Side-chain replacements in a nanobody against a HigA family antidote protein

The starting design was a 122-residue nanobody set against the helices and nearby loops of an Oceanospirillaceae addiction module antidote protein of the HigA family. The structures and binding effects here, however plausible, were computed rather than measured. Numbering runs sequentially along each chain.

Target: MQILANAPSVGDIIHELYLKPTHLSVEGAAELCGIPLEQFQRILDGSETIGYELSYKLAQGFKTSYTFWLHLAQDHQTESVTHTEPTSQDDSDVSN

Starting nanobody: QVQLVESGGGVVQAGGSLRLSCAASGSTSSILFMAWYRQAPGNVRRLVAAIILSQGLINYEDSVRGRFTISRDNAENTVSLQMNSLKPEDTAIYYCNVLSRGRSSSDSGTSWGQGTQVTVSS

Predicted complex (target, then binder):
């Protein structure tokens, strides 16, 4: 079980908004989006980079705009790159 | 646990409007998103609209975009769904859902409750 971060990832949103509340399986969701299951699992785990192509596929499967997914992924990546990813490297906790 | 109370459903003629409300209470220390779902007879439950609170992102299902508006009242931890230009195909039980930080992401501890029925007659 993963504790949700301050800025939820694309995978967190898929899991919490689209899979759990509707009882849609991971396999069923991957099929709806036209994304191979192994790649879809990487999207859920946060190990797959979400660009335009995957944003369009997610939008097609979940009946959303593609910009929703793209903005969600970019906002999460921006926070991770500037502050969260370098926490141990950038020592932002130490400076506080 | 978070408790949810849906209200505002009813019977309305096509072209009419309804405003649904969902009040969240209990352990609402950090709500991550608020959403509305609907389920018509014989169909699966599907997302209608959501607010991702940390980013201010709003998502609508394509069939309701431009007709429905989701909004939040931070002071009361209430999410609303303004439904305009209602059509018979909008007939369903509407459910709200919220997710707060500090709980397991897989177990919100919130049951769906009874929902609120919206019936749109022609």
């Amino acid at each position: 079980m993963q504790i949700l971060a301050n800025a939820p990832s694309v995978g967190d949103i898929i899991h919490e908004l689209y899979l759990k509340p509707t009882h849609l399986s991971v396999e069923g969701a991957a099929e709806l989006c036209g994304i191979p299951l192994e790649q879809f699992q990487r999207i859920l785990d946060g190990s797959e980079t979400i660009g335009y192509e995957l944003s369009y596929k997610l939008a097609q499967g979940f009946k959303t705009s593609y910009t929703f997914w793209l903005h969600l992924a970019q906002d999460h990546q921006t926070e991770s790159v500037t502050h969260t990813e370098p926490t141990s490297q950038d020592d932002s906790d130490v400076s506080n | 646990q978070v408790q949810l109370v849906e209200s505002g459903g009813g019977v309305v003629q096509a072209g009419g409007s309804l405003r649904l409300s969902c009040a969240a209470s209990g352990s609402t220390s950090s709500i991550l998103f608020m959403a509305w779902y609907r389920q018509a007879p014989g169909n699966v439950r599907r997302l209608v609209a959501a607010i991702i609170l940390s980013q201010g992102l709003i998502n609508y299902e394509d069939s309701v975009r431009g007709r429905f508006t989701i909004s939040r009242d931070n002071a009361e931890n209430t999410v609303s769904l303004q439904m305009n230009s209602l059509k018979p195909e909008d007939t369903a039980i509407y459910y709200c859902n919220v997710l707060s930080r500090g709980r397991s992401s897989s177990d919100s501890g919130t049951s769906w409750g009874q929902g609120t029925q919206v019936t749109v007659s022609s």

The binder's CDR2 residues Ile52 and Leu57 covered a largely hydrophobic patch around target Phe68, while its Phe33, Tyr37 and Leu47 met the helix carrying target Leu17 and Tyr18. Each step changed the template, meaning the best design up to then.

Step 1 changed phenylalanine 33 to leucine and serine 105 to threonine. Phe33 had rested against target Glu16 and Leu17, and the Ser105 backbone had hydrogen-bonded to target Lys20. The binder bearing both was predicted to perform like the template, which stayed. It repositioned, with Leu33 keeping only Leu17 and Thr105 holding nothing.

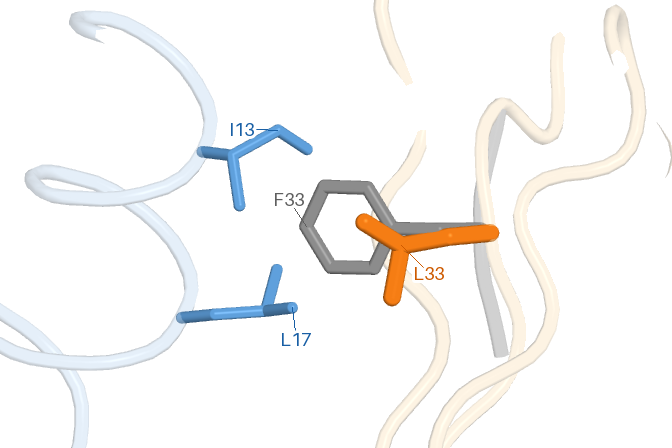
Phenylalanine 33 to leucine near target Ile13 and Leu17, with the old side chain gray, the new one orange and target residues blue. Only one of the repeated predictions is pictured each time, with dashes for its possible hydrogen bonds; the discussion ignores those that don't recur across predictions.

Step 2 changed glutamine 55, which lay against target Asp75, to arginine, and the noncontacting aspartate 107 to glutamate. Against the template, this variant tied on predicted affinity and was dropped. Arg55 formed a salt bridge with Asp75 in an altered pose, but water may have offset much of its value.

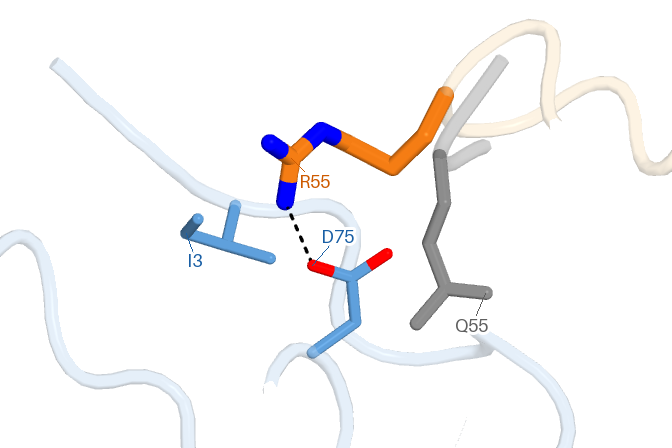
Glutamine 55 to arginine, with target Ile3 and Asp75.

Step 3 changed isoleucine 52 to leucine, leucine 99 to isoleucine, serine 105 to arginine and serine 106 to leucine. Ile52 had touched target Pro8, Ile13 and Phe68, Leu99 had touched Glu16, and both serines had been near Lys20. In predicted binding, the variant was on par with the template, which stayed. Leu52 kept only Pro8 and the Lys20 hydrogen bond went, but Ile99 reached Leu17 and Phe33 reached Ile13, perhaps compensating.

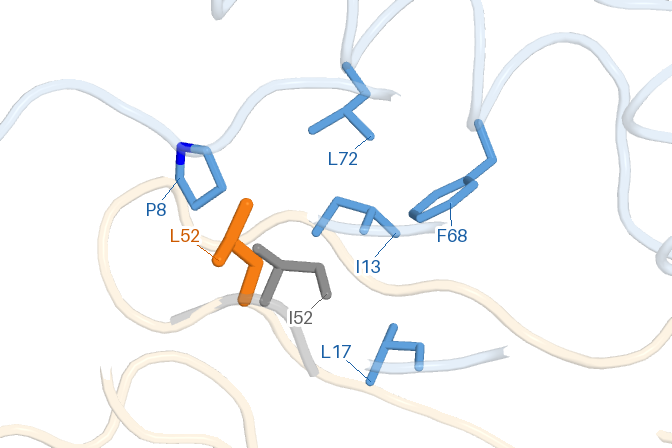
Isoleucine 52 to leucine among target Pro8, Ile13, Leu17, Phe68 and Leu72.

Step 4 changed serine 106, which only grazed target Lys20, to glycine. When this was modeled, the complex was essentially unaffected, so the serine stayed. Glycine made no lasting contact, suggesting that the side chain had contributed little.

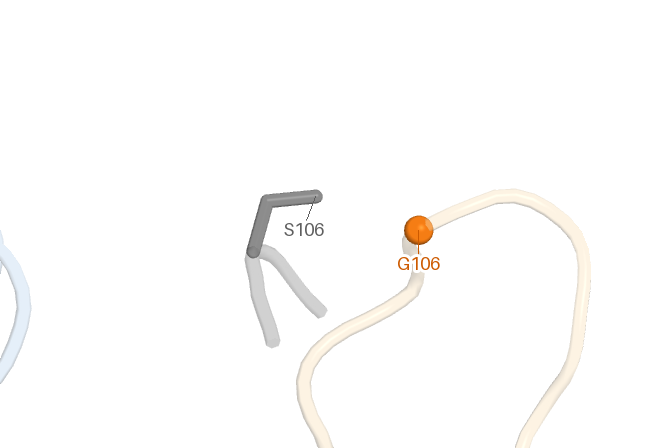
Serine 106 to glycine, with no target residue close enough to draw.

Step 5 changed arginine 103, which brushed target Ile3, to proline, and serine 108, which had no regular partner, to phenylalanine. In the model, the pair left the binder better at binding, and this became the template. The binder resettled with Phe108 against target Asp12 and Glu16, though its Asp62 lost a backbone hydrogen bond to target Lys63. The ring may have added buried surface, or the noncontacting proline may have stiffened CDR3.

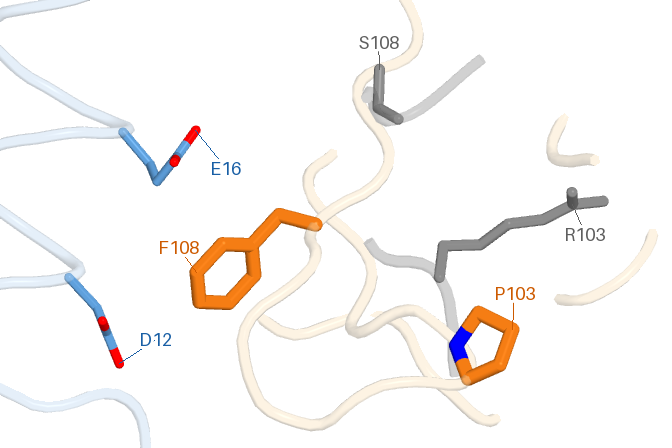
Serine 108 to phenylalanine and arginine 103 to proline, with target Asp12 and Glu16.

Step 6 changed phenylalanine 108, lying across Asp12 and Glu16, to lysine, and the noncontacting glycine 109 to glutamate. The binder bearing these was predicted to match the template and was set aside. Lys108 formed a salt bridge with Asp12 and still lay along Glu16, so charge pairing apparently could substitute for the ring.

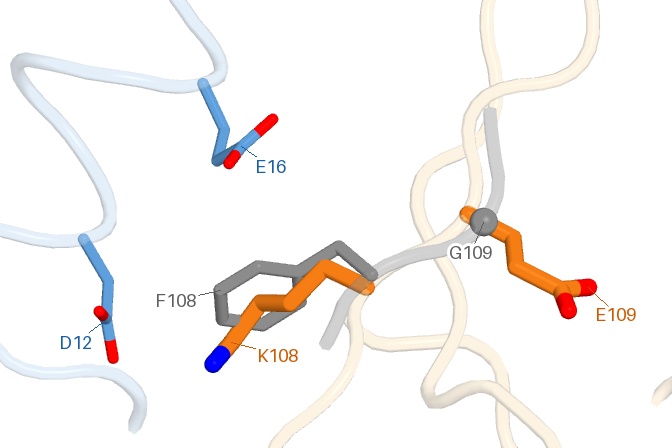
Phenylalanine 108 to lysine and glycine 109 to glutamate, with target Asp12 and Glu16.

Step 7 changed only phenylalanine 33, by then touching target Ile13, Glu16 and Leu17, to leucine. The variant won on predicted affinity by a wide margin and became the template. Leu33 touched just Leu17, while binder Asp62 regained its bond to Lys63 and met target Thr64. Less bulk may have let the binder seat better. The same replacement had brought no gain in step 1, so its value seemed to depend on the accompanying sequence.

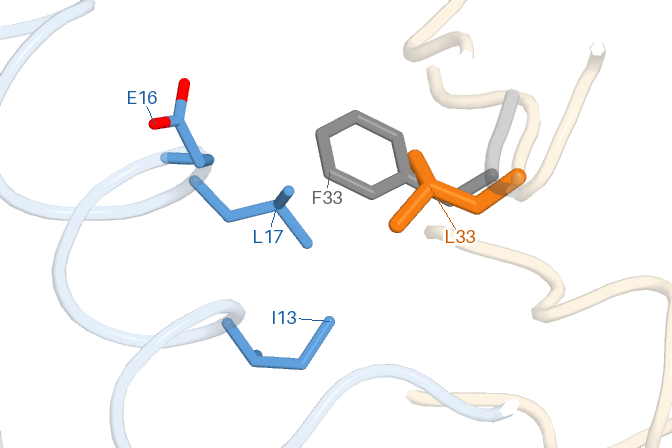
Phenylalanine 33 to leucine beside target Ile13, Glu16 and Leu17.

Step 8 changed alanine 50 to serine, leucine 57 to asparagine, isoleucine 58 to aspartate and arginine 101 to methionine. Leu57 had covered target Phe68, His71 and Leu72, Arg101 had touched Asn6, and Ala50 and Ile58 had skimmed Leu17 and Phe68, respectively. In predicted binding, the variant was far inferior and was discarded. The binder moved, Asn57 hardly reached Phe68, Ile52 lost it, and Met101 found no partner. Polar groups on a hydrophobic patch were a plausible cause, though no replacement was isolated.

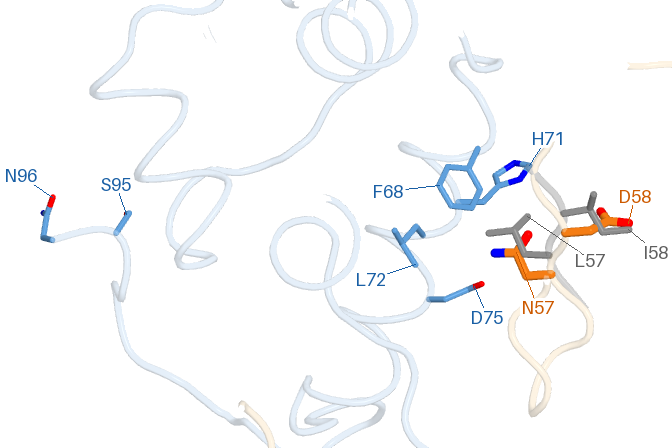
Leucine 57 to asparagine and isoleucine 58 to aspartate, with target Phe68, His71, Leu72 and Asp75.

Step 9 changed leucine 33 to alanine, alanine 50 to arginine, serine 54 to glycine and arginine 101 to valine. The first two had been at target Leu17, and the others near Asn6. When these were modeled, the complex was severely destabilized, and the template stayed. No reliable binding arrangement emerged. A long, charged side chain beside Leu17 was one suspect.

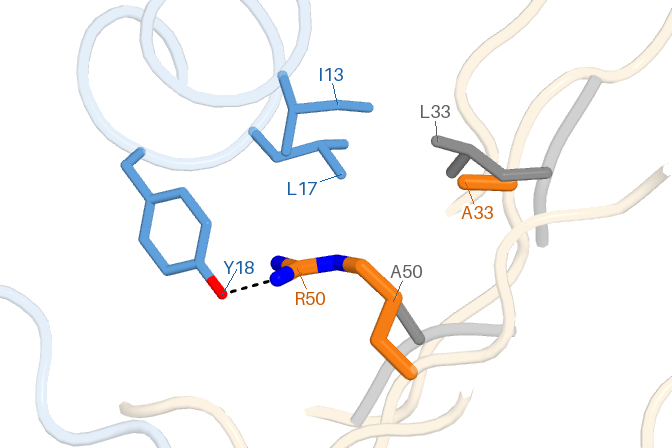
Alanine 50 to arginine and leucine 33 to alanine, with target Ile13, Leu17 and Tyr18.

Step 10 changed leucine 32 to asparagine, leucine 33 to phenylalanine, alanine 50 to lysine and phenylalanine 108 to threonine. Leu32 had touched target Asn6, Leu33 and Ala50 had bordered Leu17, and Phe108 had covered Asp12 and Glu16. In the model, this left the binder much worse at binding, and it was dropped. Again it could not be placed with confidence. A large cation at 50 was a shared suspect, although restoring Phe33 could also have hurt.

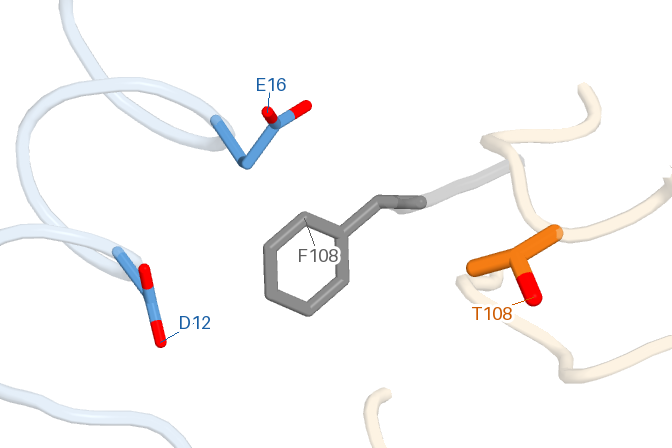
Phenylalanine 108 to threonine, overlaid on the earlier pose beside target Asp12 and Glu16.

Step 11 changed serine 29 to aspartate, leucine 32 to valine, leucine 33 to serine and glutamine 55 to arginine. Ser29 had been free, while the others had touched target Asn6, Leu17 and Asp75, respectively. The binder bearing all four was predicted to outperform the template and replaced it. Val32 met target Pro8, Ser33 only skimmed Leu17, and Arg55 formed a salt bridge with Glu79. Binder Ile52 also reached Leu72, and Ser54 reached Ala7. Smaller CDR1 side chains may have let CDR2 settle closer, but the credit belonged to the group.

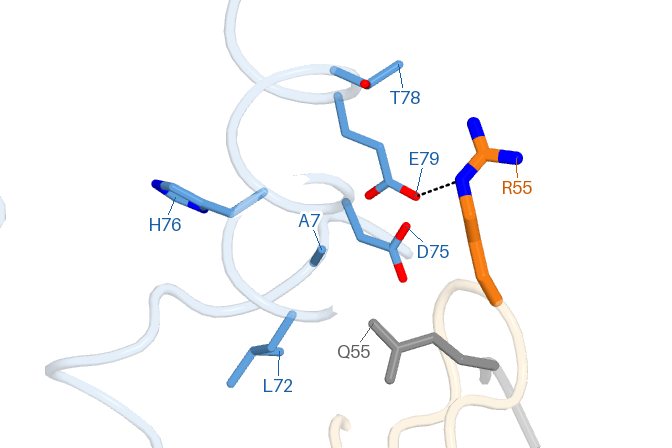
Glutamine 55 to arginine, with target Ala7, Leu72, Asp75, His76, Thr78 and Glu79.

Step 12 changed serine 33, at the fringe of Leu17, to methionine. Against the template, the variant lost heavily on predicted affinity, so serine stayed. Met33 pressed against Leu17, but Ile52 lost Leu72 and Ser54 lost Ala7. As in step 7, bulk here seemed to cost contacts elsewhere.

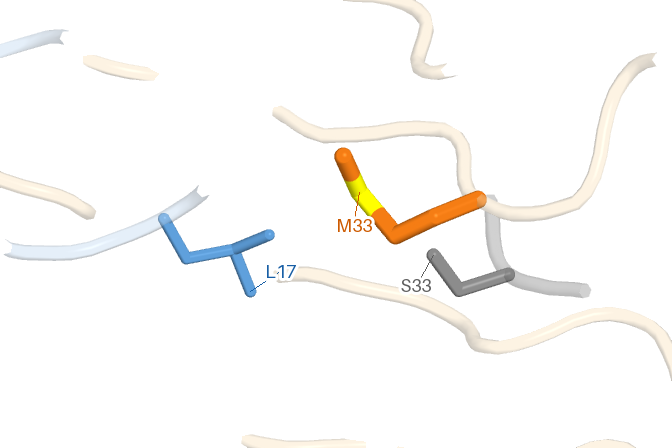
Serine 33 to methionine beside target Leu17.

Step 13 changed glycine 102, which had no consistent contact, to aspartate. In predicted binding, the variant was level with the template and was not kept. Asp102 stayed off the target, and a new salt bridge from binder Arg101 to target Asp12 brought no evident benefit.

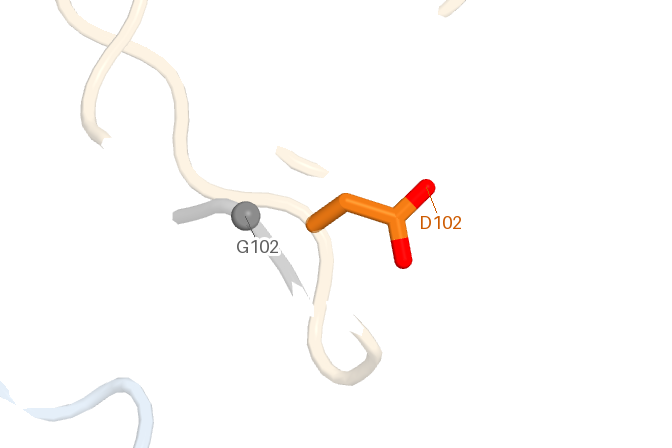
Glycine 102 to aspartate, with no target residue within drawing range.

Step 14 changed valine 32, which sat against target Pro8, to proline. When this was modeled, the complex was destabilized, so valine stayed. Pro32 kept the contact, but the binder shifted, possibly because proline constrained the CDR1 backbone.

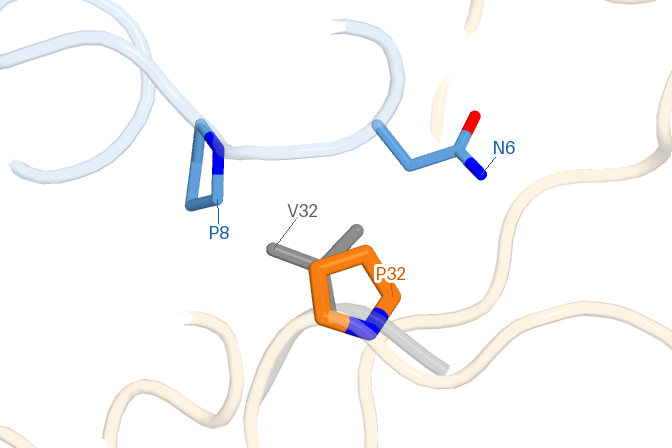
Valine 32 to proline near target Asn6 and Pro8.

Step 15 changed serine 33 to methionine, isoleucine 52 to phenylalanine, arginine 55 to lysine and glycine 102 to lysine. Ser33 had skimmed Leu17, Ile52 had touched Pro8, Ile13, Phe68 and Leu72, Arg55 had engaged Asp75 and Glu79, and Gly102 had been free. In the model, the set left the binder worse at binding and was dropped. Phe52 kept the same partners, but Lys55 formed no salt bridge and Ser54 lost Ala7. Given step 12, Met33 alone could have explained the decline.

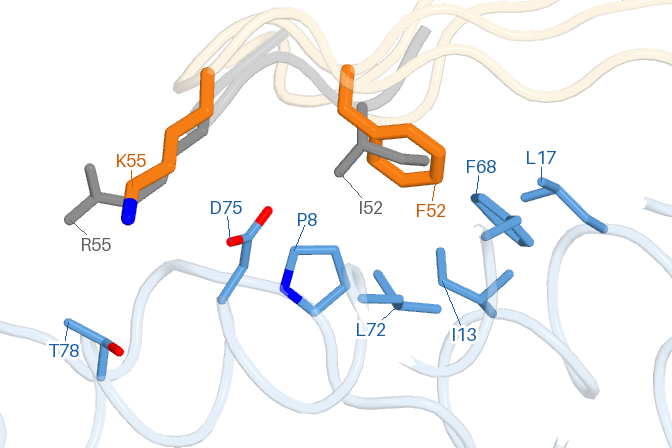
Isoleucine 52 to phenylalanine and arginine 55 to lysine, with target Pro8, Ile13, Phe68, Leu72 and Asp75.

Step 16 changed arginine 101, then hydrogen-bonded to the target Asn6 backbone, to isoleucine, and threonine 110, which grazed Glu16, to proline. The binder bearing these was predicted to underperform the template badly and was discarded. Ile101 touched Asp12 but could not supply that bond, and binder Asp62 again lost its bond to Lys63. Either the missing donor or a proline-distorted loop could have been responsible.

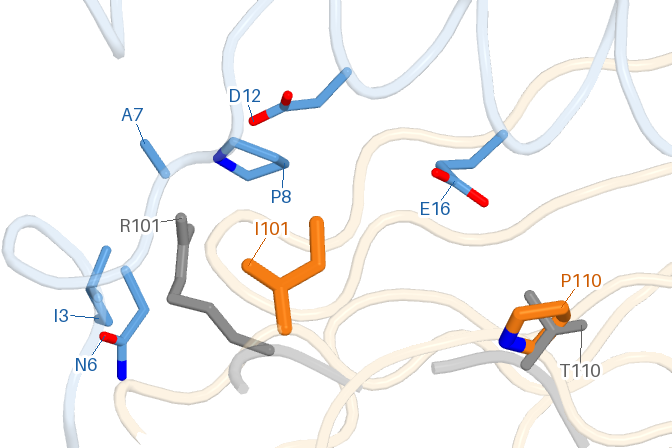
Arginine 101 to isoleucine and threonine 110 to proline, with target Asn6, Asp12, Glu16 and neighbors.

Step 17 changed serine 30 to asparagine, serine 54 to alanine, arginine 55 to threonine and phenylalanine 108 to leucine. Ser30 had brushed target Leu4, Ser54 had touched Ala7, Arg55 had engaged Asp75 and Glu79, and Phe108 had covered Asp12 and Glu16. The variant tied on predicted affinity, and the template stayed. Leu108 kept both partners and Ala54 met Asn6, but the Glu79 salt bridge vanished and Ile52 lost Phe68 and Leu72. The contacts did not explain the tie.

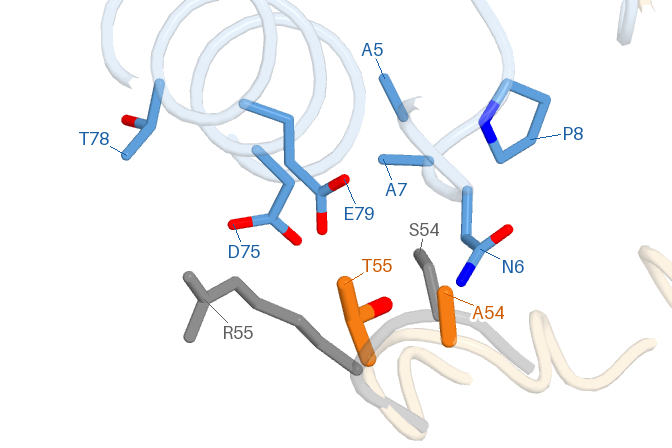
Arginine 55 to threonine and serine 54 to alanine, with target Asn6, Ala7, Asp75, Glu79 and neighbors.

Step 18 changed leucine 57, spanning target Phe68, His71 and Leu72, to valine. In predicted binding, the variant was inferior, so leucine stayed. Val57 no longer reached Leu72, and Val32 lost Pro8. Valine was probably too short to fill the patch.

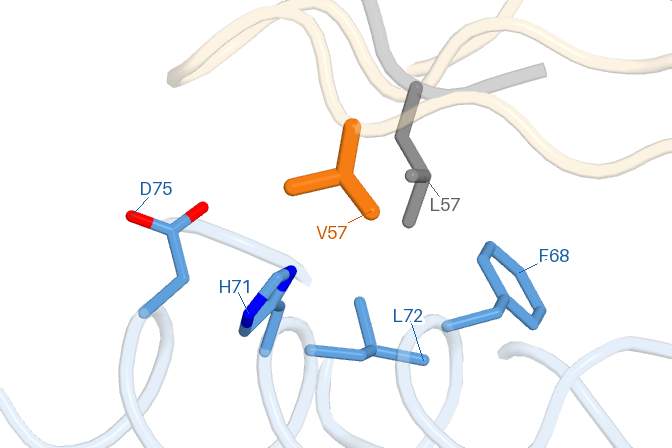
Leucine 57 to valine, with target Phe68, His71, Leu72 and Asp75.

The best design came from step 11 and was predicted to bind far better than the start, with a confidently modeled interface. It carried Asp29, Val32, Ser33, Arg55, Pro103 and Phe108.

Final nanobody: QVQLVESGGGVVQAGGSLRLSCAASGSTDSIVSMAWYRQAPGNVRRLVAAIILSRGLINYEDSVRGRFTISRDNAENTVSLQMNSLKPEDTAIYYCNVLSRGPSSSDFGTSWGQGTQVTVSS

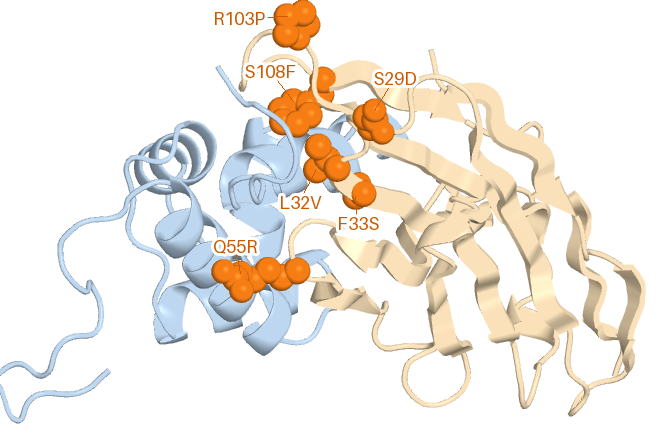
The final complex, with the target pale blue, the binder pale orange and side chains differing from the start as orange spheres.

The predictions favored hydrophobic coverage of target Pro8, Ile13, Phe68 and Leu72 by binder Ile52 and Leu57, a side chain smaller than phenylalanine at 33, and valine over proline at 32. The best design also kept hydrogen bonds from binder Tyr37 to the Leu17 backbone, Asn59 to Tyr18, Asp62 to the Lys63 backbone and Arg101 to the Asn6 backbone, though none was tested alone. The target's acidic edges were more permissive, accepting phenylalanine, leucine or lysine at 108 and arginine or threonine at 55, and added salt bridges did not reliably help. The predictions argued against methionine at 33, a shorter side chain at 57 and, from combined replacements only, a polar residue at 57, a large cation at 50 or losing Arg101.